The target is a MoaD/ThiS family protein from Alteromonas.

Target sequence: MIKVTVKFFAFFREQLGISAIDVECAQNSRVQDVLNRLYQDFPRLAEMVKSQNTLCAVNHQLVGLEHALNNGDEVAFLPPVTGG

Starting antibody Fv, numbered sequentially along its heavy (H:) and light (L:) chains: VH: EVKLVESGGGLVKPGGSLKLSCAASGFTFSDYIMSWIRQTPEKRLEWVATIGKSFSISYYPDSVKGRFTISKDNARNTLYLQMSSLRSGDTALYYCTRGIKDGYPLDVWGQGTTVTVSS VL: DVLMTQTPLSLPVSLGDQASISCRSSQSLLYSKGNNYLEWYLQKPGQSPKLLIYKASNRASGVPDRFSGSGSGTDFTLKISRVEAEDLGVYYCFQSGIIRLTFGSGTKLEIK

The predicted pose of the binder on its target:
């Protein structure tokens, strides 16, 4: 099992009302796997992720949902960045 | 019959720690989202922590994150709340609650256990 | 945060009266498939809260049909068609549309 921290910024932080969660997941987990677990607990989140053209970062680097996670990784969800 | 029974409350000084327990019976514990809700002396209801069904994801408001830890023991059908760095504002009656799918309609509540933080 | 505003804060009634309690949220609780993530709870004196209404208008199991919920989006109403003594207590609205769960401040239903 690995532990990752998921952080929510801007629109997501405002709409969810919290800034971070701690997730335990299997060693070969990807960003999408974390999202799928969150969707089981909070189905409304799936609608938010789709409707906002959400960007994902791991350890401050933009990544795709297939990105593999390591213990201690910080996963961030944020809206698109202008100019960036 | 579905039942939740809280325990572990008491009087504690500011900065202290306390661990609450909630014994669950009458349902498959791992199938439900479980939460701690507290009721202040002013009778306000406040969300404290939520733990997801079978996956170890814990959710906290920013006001308690880093100080409180929710956990569960599926083998014992028991939910826990470890509280540390307690403040006078944490004084409340703490309820264990069971959620169900499609949102969080907290459909079963225990009777609560009282935590008093006072010098 | 989703702010939940209840009115009135205190509602004195005579037994047999109709009672109406309002709850307003600071953002819409209407989500996909027409669901409003709004619940009503009753806390009788000395007891824990009990679920009355879920998804704005559905009565929980065992709740008498004199209780009804209505509304959508940001404005919700709980009605009691004929108040009985067992209905006295504090009513709370609650939203579960976002992860940060929030309750209204409560409406105390009491005898005149």
């Amino acid at each position: 099992m690995i532990k990752v921290t998921v952080k929510f910024f801007a629109f997501f932080r405002e709409q969810l009302g919290i800034s971070a969660i701690d997730v335990e997941c299997a060693q070969n987990s990807r960003v999408q796997d974390v999202l799928n677990r969150l969707y089981q607990d909070f189905p409304r989140l799936a609608e938010m992720v789709k409707s906002q053209n959400t960007l994902c970062a791991v350890n401050h680097q933009l990544v795709g949902l297939e990105h593999a996670l390591n213990n201690g990784d910080e996963v961030a969800f944020l809206p698109p960045v202008t100019g960036g | 019959e579905v039942k939740l029974v809280e325990s572990g409350g008491g009087l504690v000084k500011p900065g202290g720690s306390l661990k609450l327990s909630c014994a669950a019976s009458g349902f498959t514990f791992s199938d439900y989202i479980m939460s701690w809700i507290r009721q202040t002396p002013e009778k306000r209801l406040e969300w404290v922590a939520t733990i997801g069904k079978s996956f170890s994801i814990s959710y906290y408001p920013d006001s308690v994150k880093g100080r409180f830890t929710i956990s569960k023991d599926n083998a014992r059908n028991t939910l826990y709340l470890q509280m540390s760095s307690l403040r006078s504002g944490d004084t409340a009656l703490y309820y264990c609650t069971r959620g169900i799918k499609d949102g969080y309609p907290l459909d079963v509540w225990g009777q609560g256990t009282t935590v008093t933080v006072s010098s | 945060d989703v702010l939940m505003t209840q009115t009135p804060l205190s509602l004195p009634v005579s037994l047999g009266d109709q009672a109406s309690i309002s709850c307003r949220s600071s953002q819409s609780l209407l989500y996909s498939k027409g669901n409003n993530y709004l619940e009503w709870y009753l806390q009788k004196p000395g007891q824990s809260p009990k679920l009355l209404i879920y998804k704005a208008s559905n009565r929980a199991s065992g709740v008498p049909d004199r209780f009804s919920g209505s509304g959508s989006g940001t404005d919700f109403t709980l009605k009691i068609s004929r108040v009985e003594a067992e209905d006295l207590g504090v009513y709370y609205c609650f939203q579960s549309g976002i992860i940060r769960l929030t309750f209204g401040s409560g409406t105390k239903l009491e005898i005149k």

Every structure and every effect on binding described here comes from computation, not experiment.

The first step puts asparagine in place of H:Tyr104 and aspartate in place of L:Tyr31. The short version: likely no change in binding. In CDR-H3, H:Tyr104 hydrogen-bonds to the backbone of the target's Asp41 and rests against Phe42 (unprefixed residues are always the target's). In CDR-L1, L:Tyr31 lies against Arg44. Neither smaller replacement keeps a steady contact, which suggests that these rings contribute little here. Both tyrosines stay.

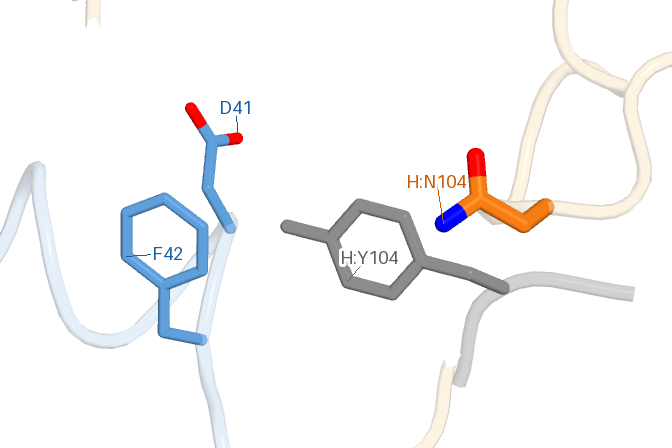
Asparagine in place of H:Tyr104 near Asp41 and Phe42, with the old side chain gray, the new one orange and target residues blue. In every panel, a dashed line is a polar contact in that particular model; the discussion ignores those that don't recur across predictions.

The next step combines aspartate in place of H:Tyr59, arginine in place of H:Tyr104 and valine in place of L:Ile98. This variant is predicted to bind far more weakly than the starting design and is dropped. It cannot be placed reliably on the target, so only the old contacts offer clues. H:Tyr59, in CDR-H2, lies among Ile18, Ile21 and Leu38 and hydrogen-bonds to Asp41, while L:Ile98, in CDR-L3, touches Gln15 and Leu16. Aspartate would suit neither the hydrophobic patch nor its acidic neighbor, although the other substitutions may share the blame.

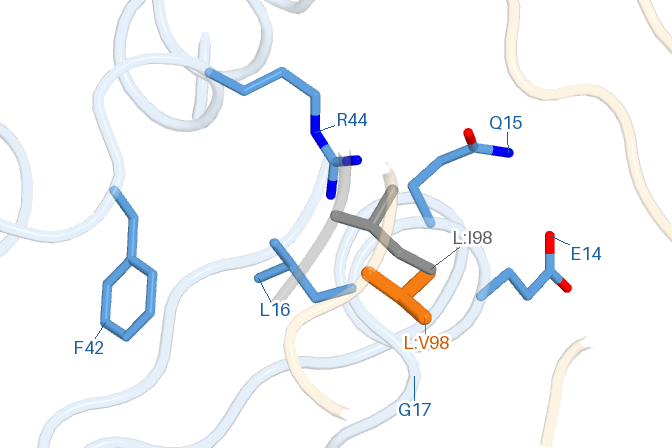
Valine in place of L:Ile98, with nearby target residues including Gln15 and Leu16.

Swapping in arginine in place of H:Ser58 is expected to make the antibody a stronger binder. Both side chains only graze Ile21 and Asp22, and H:Tyr104 loses its hydrogen bond to Asp41, so the contacts do not explain the gain. The arginine variant becomes the best design so far.

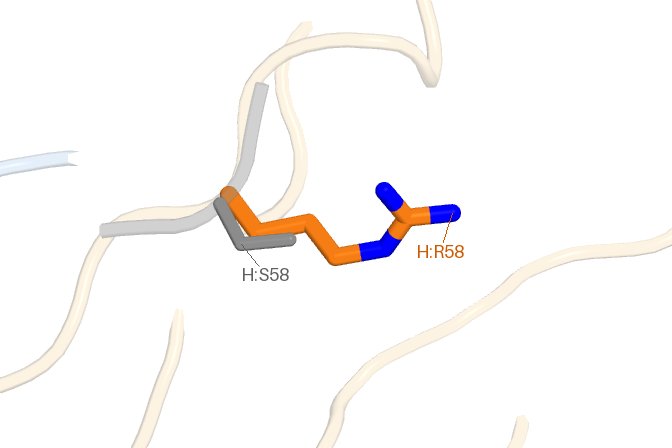
Arginine in place of H:Ser58, with no target residue close enough to be drawn.

Given aspartate in place of H:Tyr59 and leucine in place of L:Tyr37, the model expects greatly diminished binding and finds no dependable arrangement for the complex. The pair removes one ring from Ile21, Leu38, Asp41 and Phe42, and another from Arg44. Aspartate at H:59 has now appeared in both collapses, strengthening the suspicion that this patch resists a buried charge, though it has not been tested alone. Neither substitution is kept.

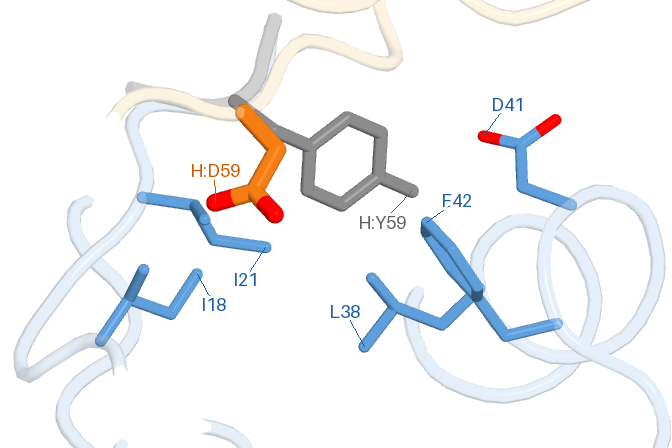
Aspartate in place of H:Tyr59, laid onto the earlier design's pose beside Ile18, Ile21, Leu38, Asp41 and Phe42.

Next come threonine in place of H:Ile33 and alanine in place of H:Ser54. In short, binding is likely unchanged. Threonine loosens CDR-H1's contact with Asp41, alanine gives up the serine's faint contact with Arg37 and Asp41, and H:Phe55 picks up Gln40. These look like minor exchanges, and the best design so far stands.

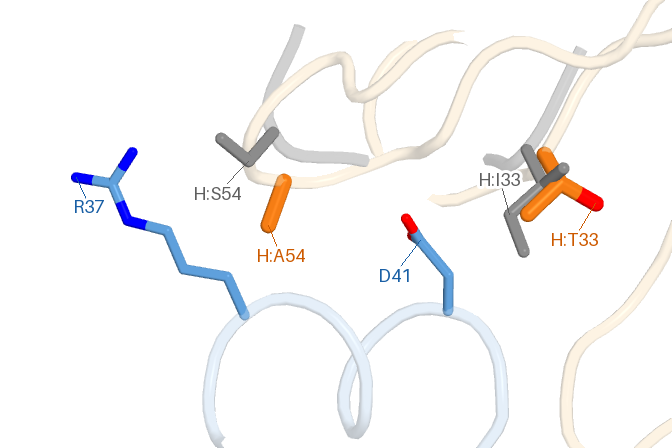
Threonine in place of H:Ile33 and alanine in place of H:Ser54, near Arg37 and Asp41.

With glutamine in place of H:Tyr104 and serine in place of L:Gly97, the modelled bond with the target is about as strong as in the best design so far. H:Tyr104 has no steady contact by now, and glutamine makes none either. Serine loses the glycine's backbone hydrogen bond to Arg44 and merely brushes that residue, apparently at little cost. The pair is set aside.

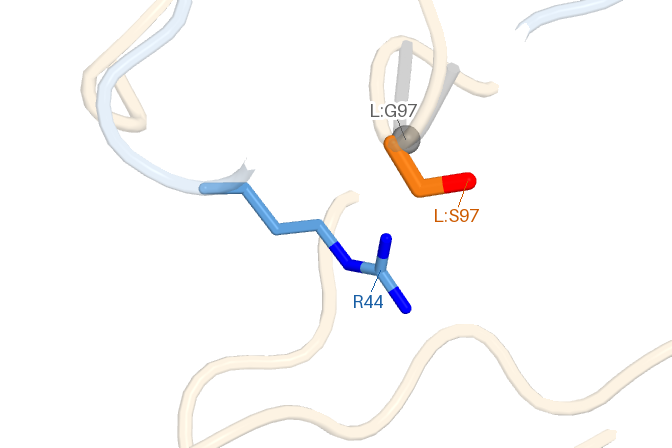
Serine in place of L:Gly97, beside Arg44.

Introducing phenylalanine in place of H:Tyr59 and glutamate in place of L:Ser96 should, by the prediction, strengthen binding. Without the hydroxyl, the ring loses its hydrogen bond to Asp41 and settles against Ile18, Ile21 and Phe42, a hydrophobic setting that suits it. In CDR-L3, where the serine had no steady partner, glutamate forms a salt bridge and a backbone hydrogen bond with Arg44. Either change could account for the gain, and both are carried forward.

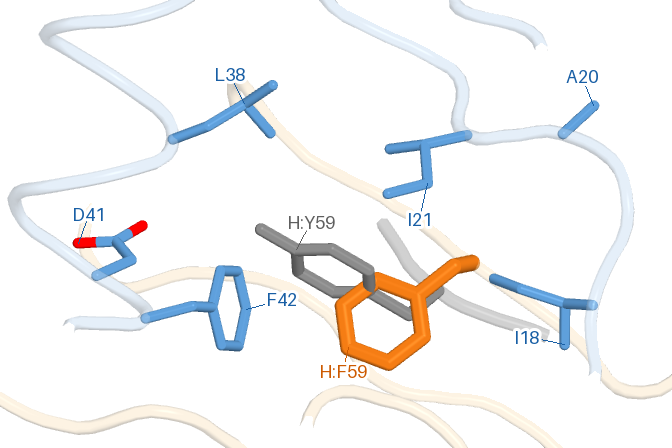
Phenylalanine in place of H:Tyr59, with target residues including Ile18, Ile21, Asp41 and Phe42.

Given asparagine in place of L:Ser32, phenylalanine in place of L:Ile99 and asparagine in place of L:Arg100, the model expects improved binding. The isoleucine touched Leu16 and Ile18, and the larger ring keeps both while reaching Phe8, Ile21, Phe42 and Leu45. Filling this hydrophobic pocket is the most plausible source of the gain, though it is not isolated. L:Asn100 trades a backbone hydrogen bond with Leu16 for a hydrogen bond to the Gly17 backbone, and L:Asn32, like the serine, only skims Glu47. All three join the best design so far.

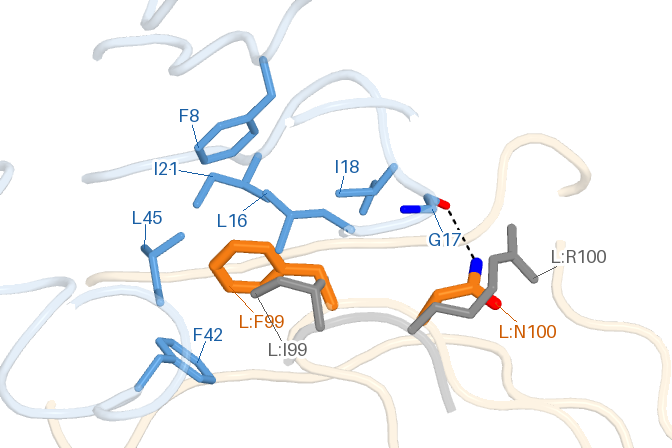
Phenylalanine in place of L:Ile99 and asparagine in place of L:Arg100, with Phe8, Leu16, Gly17, Ile18, Ile21, Phe42 and Leu45.

The following step tries lysine in place of L:Asn32 and leucine in place of L:Asn100. The short version: likely better binding. Lysine brings a complementary charge toward Glu47 but hardly meets it, and leucine stays against Gly17 without the hydrogen bond. Elsewhere H:Trp47 gains contact with Ile18 and H:Ser56 hydrogen-bonds to Arg37, while H:Lys53 lets go of Asp41. No single contact clearly explains the result. Both substitutions are kept.

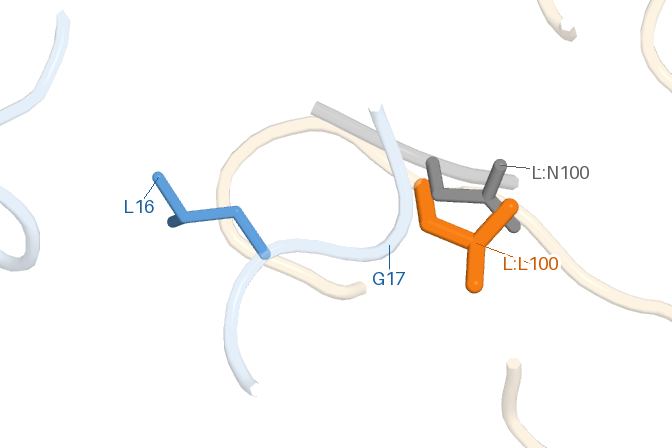
Leucine in place of L:Asn100, beside Leu16 and Gly17.

In the variant with leucine in place of H:Ile57 and threonine in place of H:Arg58, computed binding is far weaker than in the best design so far. The antibody shifts on the target. Leucine keeps Asp41 and Phe42 and gains Ile21, but loses the isoleucine's hold on Arg37 and Leu38. The backbone hydrogen bonds that by now join H:Arg58 to Asp22 and H:Ser56 to Glu24 both disappear, and new ones to Asp41 evidently do not compensate. CDR-H2 seems to depend on its alignment with this target strand, so the pair is discarded.

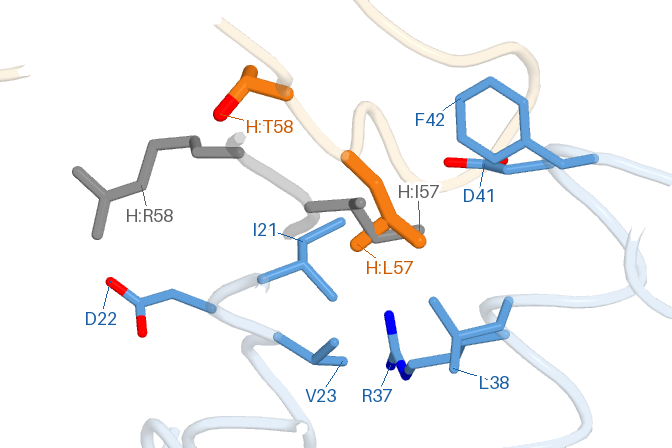
Leucine in place of H:Ile57 and threonine in place of H:Arg58, with target residues including Asp22, Arg37, Leu38 and Asp41.

Swapping in glutamine in place of L:Tyr31 and tryptophan in place of L:Ile98 is predicted to leave a much weaker binder. Glutamine still touches Arg44 but lacks the hydrogen bond the tyrosine now makes. Tryptophan keeps Leu16 and reaches Met48, giving up Arg44 and Leu45. Since L:Tyr31 was replaced without apparent cost in an earlier design, the bulky indole is the likelier cause, though that remains an inference. Neither is retained.

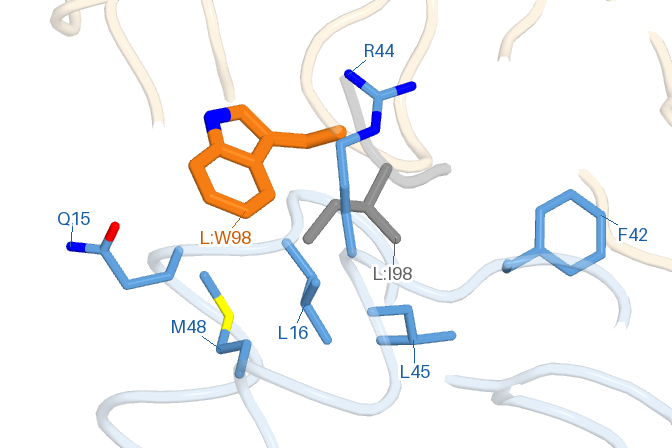
Tryptophan in place of L:Ile98, with target residues including Leu16, Arg44, Leu45 and Met48.

Given tyrosine in place of H:Gly52 and tyrosine in place of H:Ser56, the model expects sharply diminished binding and offers no trustworthy structure. The glycine had no steady target contact, whereas the serine paired its backbone with Glu24 and hydrogen-bonded to Arg37. Two large rings may crowd CDR-H2 or alter its shape, particularly where glycine had no side chain to accommodate. The variant is dropped.

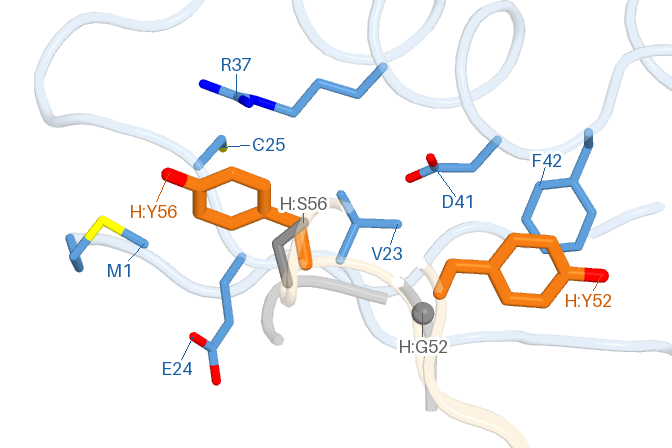
Tyrosines in place of H:Gly52 and H:Ser56, with target residues including Glu24, Arg37 and Asp41.

Another step brings histidine in place of H:Arg58, arginine in place of H:Phe59 and tryptophan in place of L:Tyr37. In short, binding is likely far worse, and the antibody's placement is uncertain. The replaced residues met Asp22, the Ile18, Ile21 and Phe42 patch, and Arg44, respectively. A charge at H:59 again accompanies a collapse, this time a positive one, although the other changes could also contribute. None goes forward.

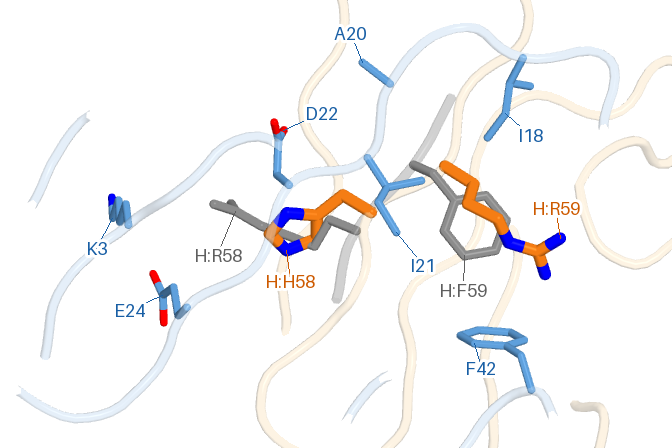
Histidine in place of H:Arg58 and arginine in place of H:Phe59, laid onto the earlier design's pose near Ile18, Ile21, Asp22 and Phe42.

With methionine in place of H:Ile33 and leucine in place of L:Gly97, the predicted bond is far weaker than in the best design so far. Methionine firms up a marginal contact with Phe42, but leucine loses the backbone hydrogen bond to Arg44. L:Tyr31 also loses its hydrogen bond to Arg44, and L:Ile98 leaves Leu45. Serine at L:97 gave up the same backbone bond with little effect, so leucine's bulk may be disturbing its neighbors, though methionine cannot be cleared. Both are rejected.

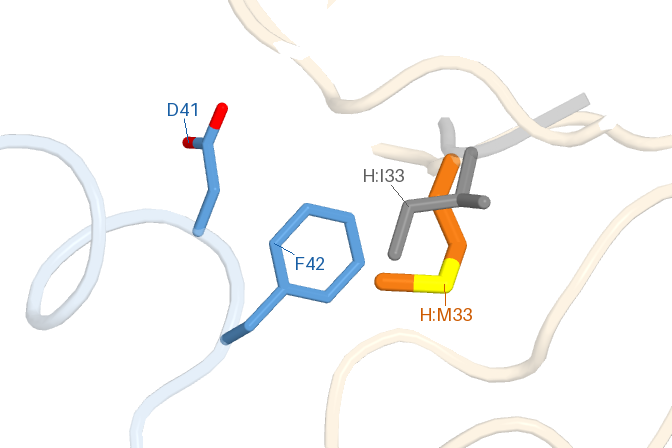
Methionine in place of H:Ile33, near Asp41 and Phe42.

Swapping in lysine in place of H:Ser56 is expected to leave an equally good binder. The backbone pairing with Glu24 survives and the longer side chain reaches Met1, but the hydrogen bond to Arg37 gives way to a close approach of like charges. These effects may cancel, and the serine stays.

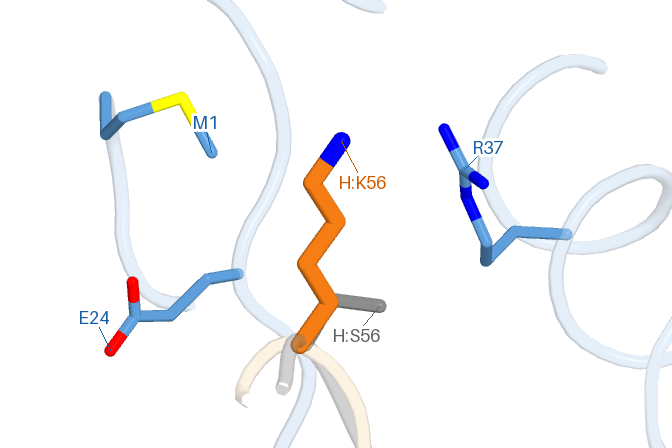
Lysine in place of H:Ser56, with Met1, Glu24 and Arg37.

The best design overall carries H:Arg58, H:Phe59, L:Lys32, L:Glu96, L:Phe99 and L:Leu100. Its interface is modelled with confidence, and it is predicted to bind far better than the starting antibody.

Final sequence: VH: EVKLVESGGGLVKPGGSLKLSCAASGFTFSDYIMSWIRQTPEKRLEWVATIGKSFSIRFYPDSVKGRFTISKDNARNTLYLQMSSLRSGDTALYYCTRGIKDGYPLDVWGQGTTVTVSS VL: DVLMTQTPLSLPVSLGDQASISCRSSQSLLYKKGNNYLEWYLQKPGQSPKLLIYKASNRASGVPDRFSGSGSGTDFTLKISRVEAEDLGVYYCFQEGIFLLTFGSGTKLEIK

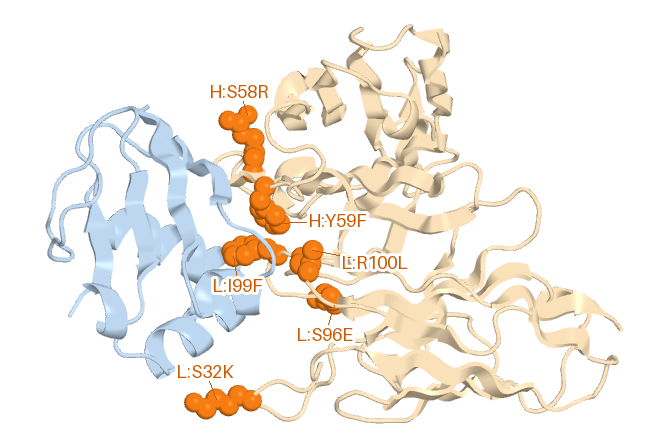
The whole final complex, with the target pale blue, the binder pale orange and side chains that differ from the start as orange spheres.

The predictions favor a hydrophobic center, with phenylalanine at H:59 against Ile18, Ile21 and Phe42, phenylalanine at L:99 reaching toward Phe8 and Leu45, and isoleucine at L:98 between Leu16 and Leu45. On one flank, they favor glutamate at L:96 to pair with Arg44, with L:Tyr31 and L:Tyr37 alongside and a small residue at L:97. On the other, they favor isoleucine at H:57 and arginine at H:58, in a CDR-H2 whose backbone pairs with Asp22 and Glu24. Lysine at L:32 and leucine at L:100 are favored together for less clear reasons, while H:104 appears to matter little.

They disfavor charge at H:59, bulky replacements at H:52, L:97 and L:98, and changes that pull CDR-H2 off the target strand. Each of these warnings rests on substitutions made in combination, so the pattern deserves more trust than the verdict on any one residue.